The target was a phosphopantetheine-binding protein from Streptomyces, or possibly one domain of it: MERQDFYRTFSGILRTIRAPREFPDPAPDDNLWDLGHLDSFAMVELLIHLEELTGQEITLTADSLRNFHTMERIYDSYFAKEAA

The starting binder was a nanobody, numbered here sequentially along its chain rather than by an antibody scheme: QVQLVESGGGLVQAGGSLRLSCAASGNIYRRLVRGWYRQTPGSQRELVATIEYDANNYAGNTNYVDSVKGRFTISGDNAKNTVYLQMSSLKPEDTAVYYCNLFQELEVDLEMGLYWGQGTQVTVSS

The site comprised a largely hydrophobic helical face, including target F41, M43, V44, L47 and I48, and a neighbouring stretch from L60 to F68. The nanobody met it with all three CDRs and with its framework, where Y37 hydrogen-bonded to target E45 and W116 lay against target I48. All structures and binding effects described here were computed, and none was measured. Substitutions always refer to the binder, and each mutant was built from, and compared with, the best design so far.

The first mutant combined L32H, E52L, Q104A and E111R. Binder L32 had grazed target S40, binder E52 had rested on target F41, and binder E111 on target T61, while Q104 had no steady partner. Its predicted binding was weaker than that of the starting design. No reliable pose emerged, so the loss could not be traced to a particular contact.

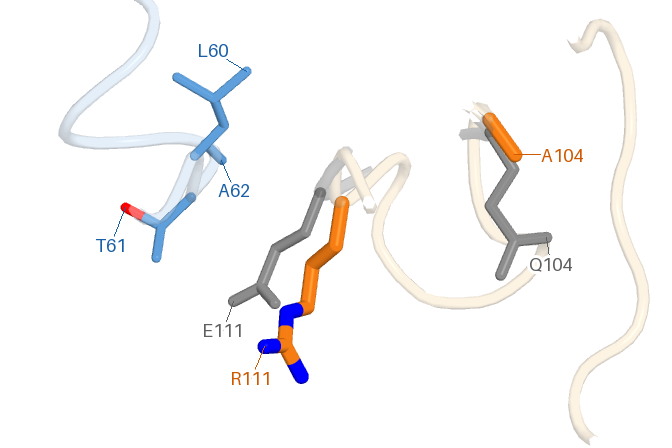
E111R and Q104A, overlaid on the earlier pose near target L60, T61 and A62, with old side chains gray, new ones orange and target residues blue. In every panel, a dashed line is a polar contact in that particular model; the discussion ignores those that don't recur across predictions.

V33N and L110I came next. In CDR1, V33 had packed against target S40 and V44; in CDR3, L110 had only brushed target L65. Predicted affinity fell sharply. The complex could not be placed with confidence, but a polar amide would plausibly be a poor partner for the methyl groups of target V44.

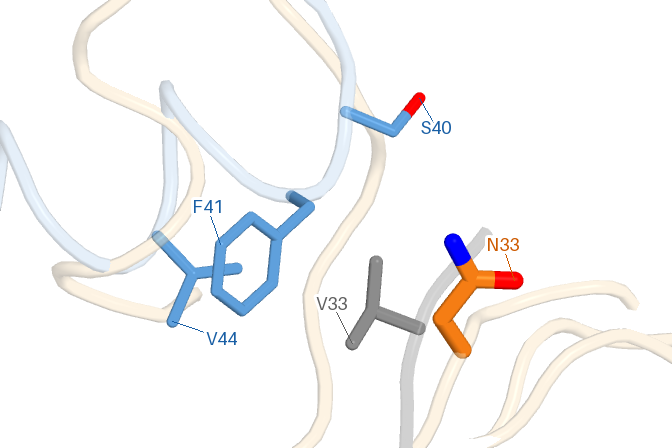
V33N, overlaid on the earlier pose beside target S40, F41 and V44.

V33I was paired with F103W, enlarging both the valine and a CDR3 ring that had touched target S40, M43, V44 and L60. With these installed, the nanobody was expected to be a far inferior binder. Its pose was uncertain. Both substitutions kept their hydrophobic character, so crowding around target V44 was one possible cause.

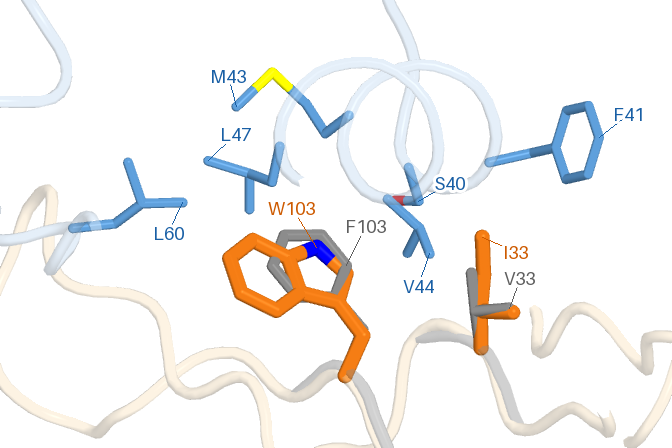
F103W and V33I, overlaid on the earlier pose among target S40, F41, M43, V44, L47 and L60.

Another mutant carried V33L, N101Y and L114D. Like V33, binder N101 bordered target V44, though only lightly, and L114 covered target V44 and L47. The affinity prediction pointed steeply down, and the binding geometry was unresolved. Burying a carboxylate against aliphatic side chains costs it its water, which made L114D a reasonable suspect.

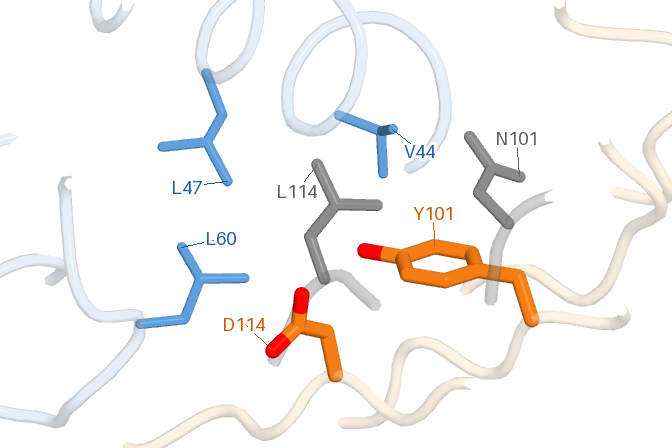
L114D and N101Y near target V44, L47 and L60.

T50I, E52F, E111I and M112I were then introduced together. The CDR2 residues T50 and E52 had leaned on target F41, binder E111 on target T61, and binder M112 on target L60 and L65. Binding was predicted to be much weaker than at the start. With no dependable structure the cause stayed open, although adding hydrophobic groups had evidently not been enough.

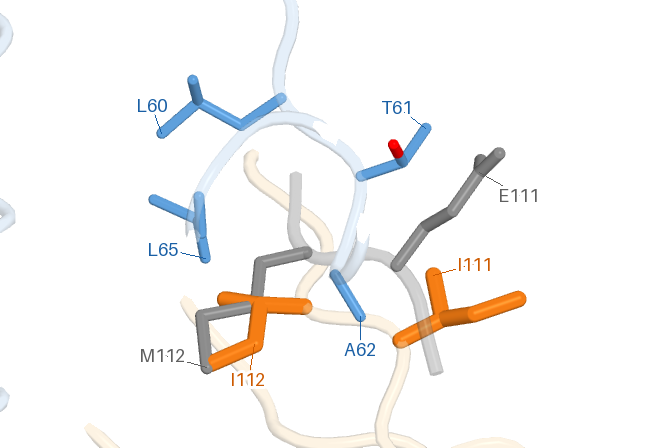
M112I and E111I beside target L60, T61, A62 and L65.

The next set was T50Y, F103L, L110D and L114F. It altered the threonine on target F41, the ring spanning target S40, M43, V44 and L60, and the leucines next to target L65 and on target V44 and L47. Predicted affinity rose greatly, and this became the best design so far.

Binder Y50 packed on target F41, the smaller L103 on target M43 and V44, and F114 on target V44 and L47. Binder D110 formed a salt bridge with target R66 and main-chain hydrogen bonds with target D63, S64 and L65, while binder M112 gained target M43 and S64. The anchored loop and rearranged hydrophobic packing probably outweighed the like charges now close together, binder D110 near target D63 and binder E52 near target D39. No one substitution could be given the credit.

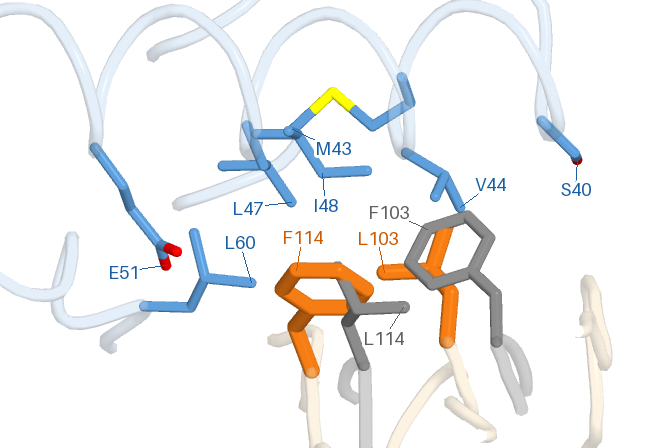
F103L and L114F among target S40, M43, V44, L47, I48, E51 and L60.

Y50T and D110G removed the ring on target F41 and the carboxylate paired with target R66. So modified, the nanobody was modelled as a much poorer binder. T50 still touched target F41, and G110 kept main-chain bonds to target S64 and L65, but the salt bridge and the bond to target D63 were gone. Binder E111 also left target T61, while F114 gained target L60. Lost charge pairing, a looser loop or the smaller residue at 50 could each have contributed.

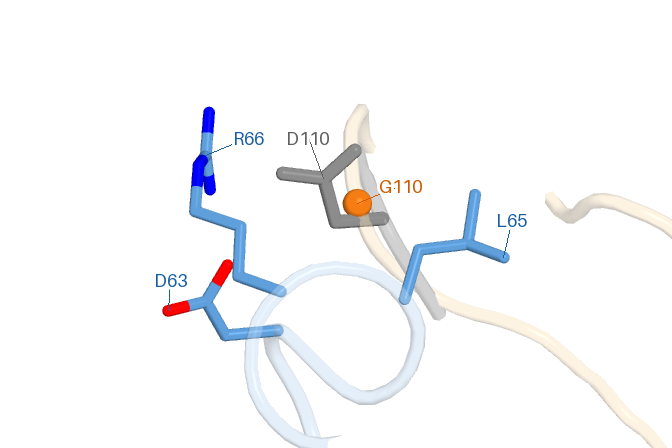
D110G beside target D63, L65 and R66.

Y50L, D109Y, E111N and F114V followed. Binder Y50 had lain on target F41, D109 had skimmed target D63, E111 had touched target T61 and A62, and F114 had covered target V44 and L47. The computed affinity dropped a long way. No trustworthy pose was found, though trading two aromatic rings for smaller groups may have left the helix poorly covered.

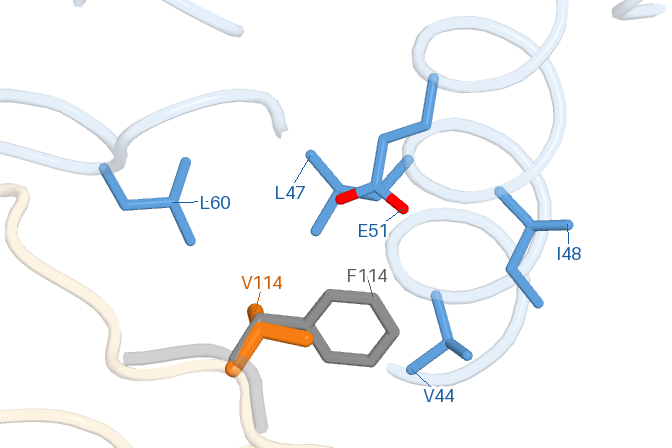
F114V, overlaid on the earlier pose near target V44, L47, I48, E51 and L60.

Y50L was also tried with E111S, again changing the partners of target F41 and of target T61 and A62. This mutant's predicted binding was far weaker than that of the best design so far. L50 still met target F41, as binder V33 and N63 now did, but binder L47 lost it. S111 kept only target A62, and binder D110 lost its main-chain bond to target D63. Leucine perhaps fitted the target's ring less well than tyrosine, or the CDR3 loop had slipped.

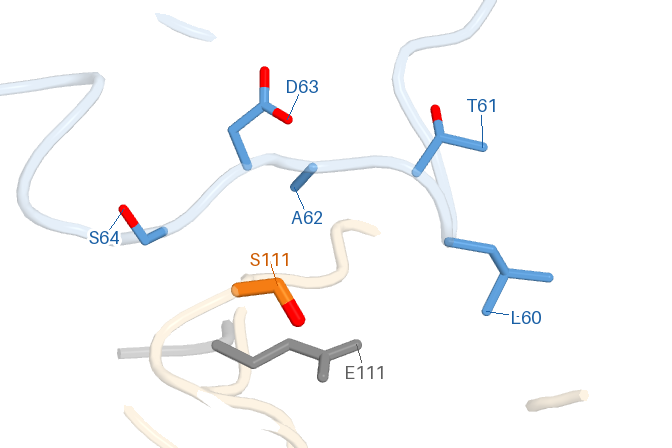
E111S beside target L60, T61, A62, D63 and S64.

Y50R, L103K, D110N and E111D changed the residues facing, respectively, target F41, target M43 and V44, target D63 to R66, and target T61 and A62. Affinity was predicted to be greatly reduced. The pose was in doubt, but the chemistry suggested two problems: positive charges had been set against hydrophobic surface, and asparagine could not form a salt bridge.

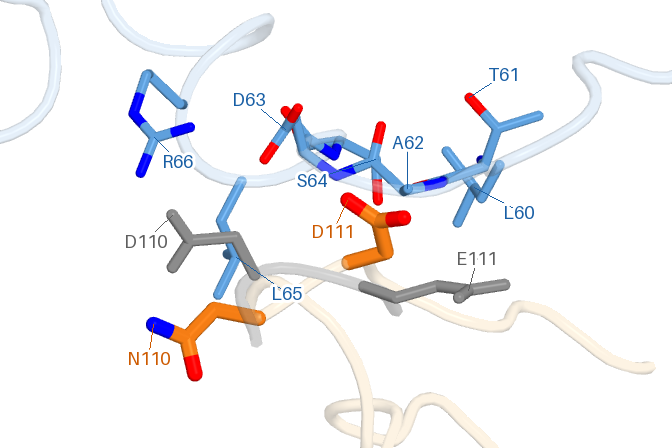
D110N and E111D, overlaid on the earlier pose along target L60 to R66.

L32I and N101I replaced two marginal residues, which had just reached target S40 and V44 respectively. With both in place, a far inferior binder was predicted, without a credible pose. Such light contacts did not explain so large a loss.

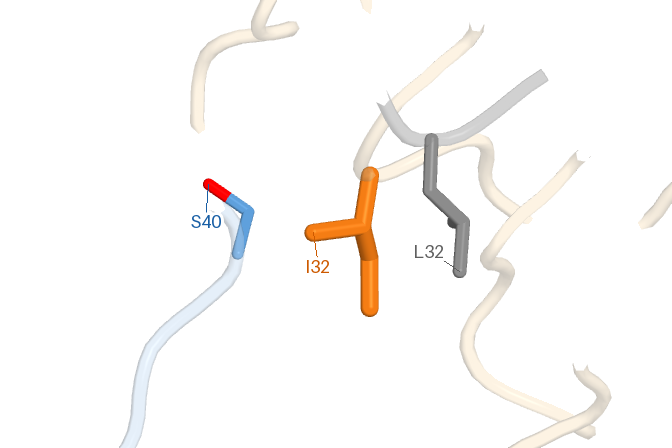
L32I near target S40.

R30N, L32M and E105F also changed the periphery. Binder R30 had no steady contact, L32 grazed target S40, and E105 grazed target L65. The affinity prediction moved up, and the mutant became the best design so far. Neither N30 nor M32 engaged the target steadily, but F105 packed on target S40. Binder R31 now hydrogen-bonded to that serine, L103 reached target L47, and E107 reached target L65. Binder E111 left target T61 and A62, and Y37 stopped packing on target E45. The gain may have come from a broad resettling of the loops.

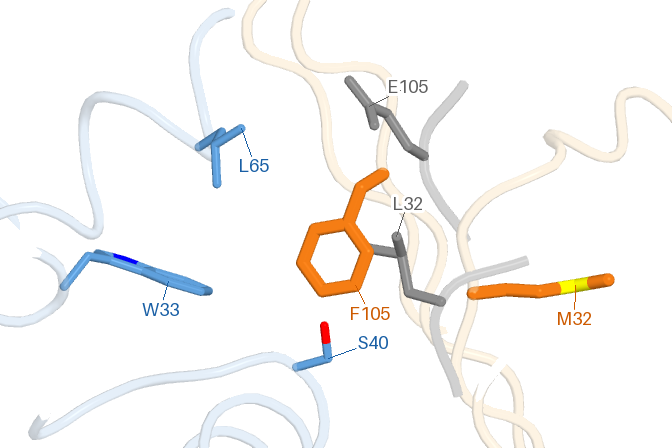
E105F and L32M near target W33, S40 and L65.

R31I and D109Y replaced the arginine bonded to target S40 and an aspartate that by then had no steady partner. Predicted binding was stronger than that of the best design so far, and both substitutions were carried forward. I31 made no lasting contact, whereas Y109 packed on target A62 and formed a main-chain hydrogen bond with target D63. Binder D110 added a bond to the backbone of target R66, M32 met target S40, and E111 regained target T61. The recent contacts of binder L103 with target L47, F105 with target S40 and E107 with target L65 lapsed. Closer pairing with the target's backbone, with one less acid near target D63, was a plausible explanation. D109Y had earlier appeared in a much weaker prediction, so its effect probably depended on, or was masked by, its companions.

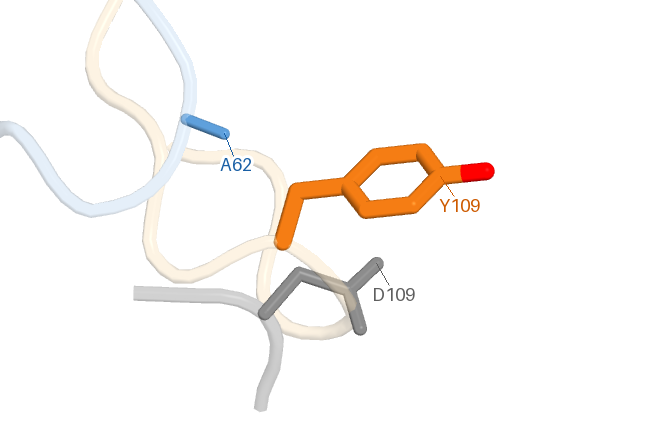
D109Y beside target A62.

V33H, Y50I and L103N altered the side chains on target S40 and V44, on target F41, and on target M43 and V44. Computed affinity declined steeply, and the binder could not be positioned reliably. Two polar groups around target V44, and the loss of the ring at 50, were likely liabilities.

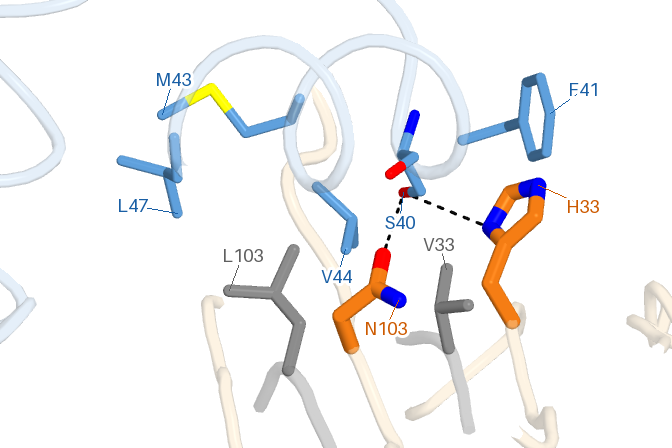
L103N and V33H among target S40, F41, M43, V44 and L47.

E52T, D110S and F114Y changed a residue at the fringe of target F41, the aspartate bridging to target R66, and the ring now covering target V44, L47 and I48. The result was expected to be a much worse binder. Its pose was unsettled, but serine lacked the charge for the bridge, and the tyrosine hydroxyl may have found no partner.

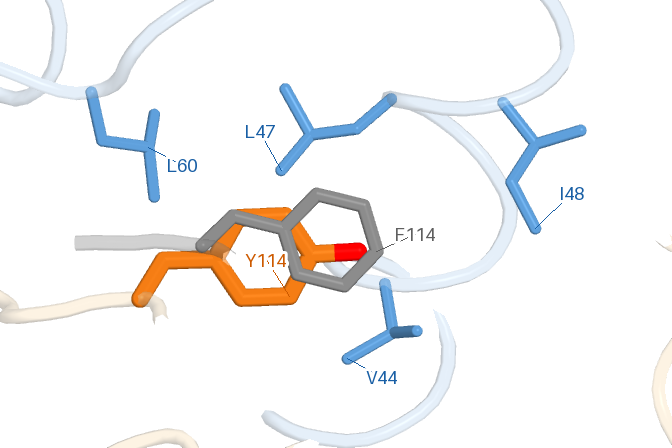
F114Y near target V44, L47, I48 and L60.

Y50T, D110L and F114L restored the starting residues opposite target F41, target R66 and the target's V44, L47 and I48 patch. The affinity prediction fell heavily, with no convincing pose. This suggested that the other retained substitutions, including F103L, could not sustain the gain without at least one of these three.

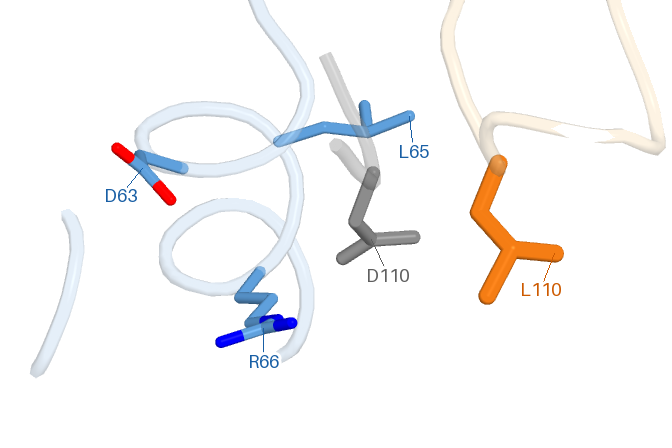
D110L beside target D63, L65 and R66.

The best design overall carried R30N, R31I, L32M, T50Y, F103L, E105F, D109Y, L110D and L114F. It had a confidently modelled interface and was predicted to bind far better than the start: QVQLVESGGGLVQAGGSLRLSCAASGNIYNIMVRGWYRQTPGSQRELVAYIEYDANNYAGNTNYVDSVKGRFTISGDNAKNTVYLQMSSLKPEDTAVYYCNLLQFLEVYDEMGFYWGQGTQVTVSS

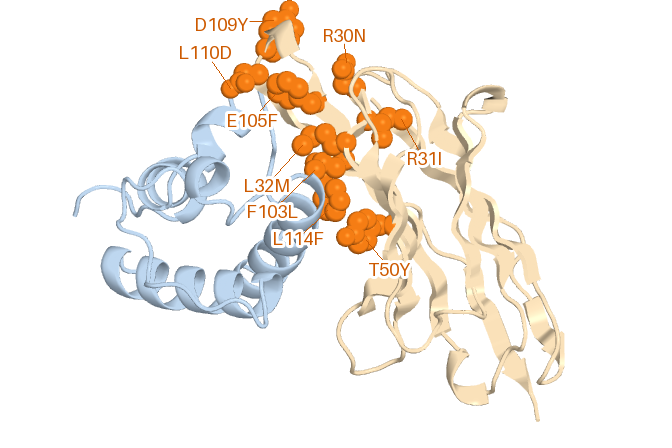
The final complex, with the target pale blue, the binder pale orange and side chains that differ from the start as orange spheres.

For this target, the predictions favored a close hydrophobic cover over the helix: valine at binder 33 against target S40 and V44, leucine at 103 against target M43 and V44, phenylalanine at 114 against target V44, L47 and I48, and tyrosine at 50 against target F41. Framework L47 and W116 extended that cover, while binder Y37 and Q44 hydrogen-bonded to target E45 and E52. The predictions also favored a CDR3 paired with the backbone of target D63 to R66, with tyrosine at 109, aspartate at 110 for the salt bridge, and methionine at 112 against target M43, L60, L65 and F68. They disfavored charged or polar groups on the hydrophobic face, any tested replacement of binder V33, and loss of the ring at 50 or the acid at 110. Since every mutant carried several substitutions, these preferences were inferred from combinations.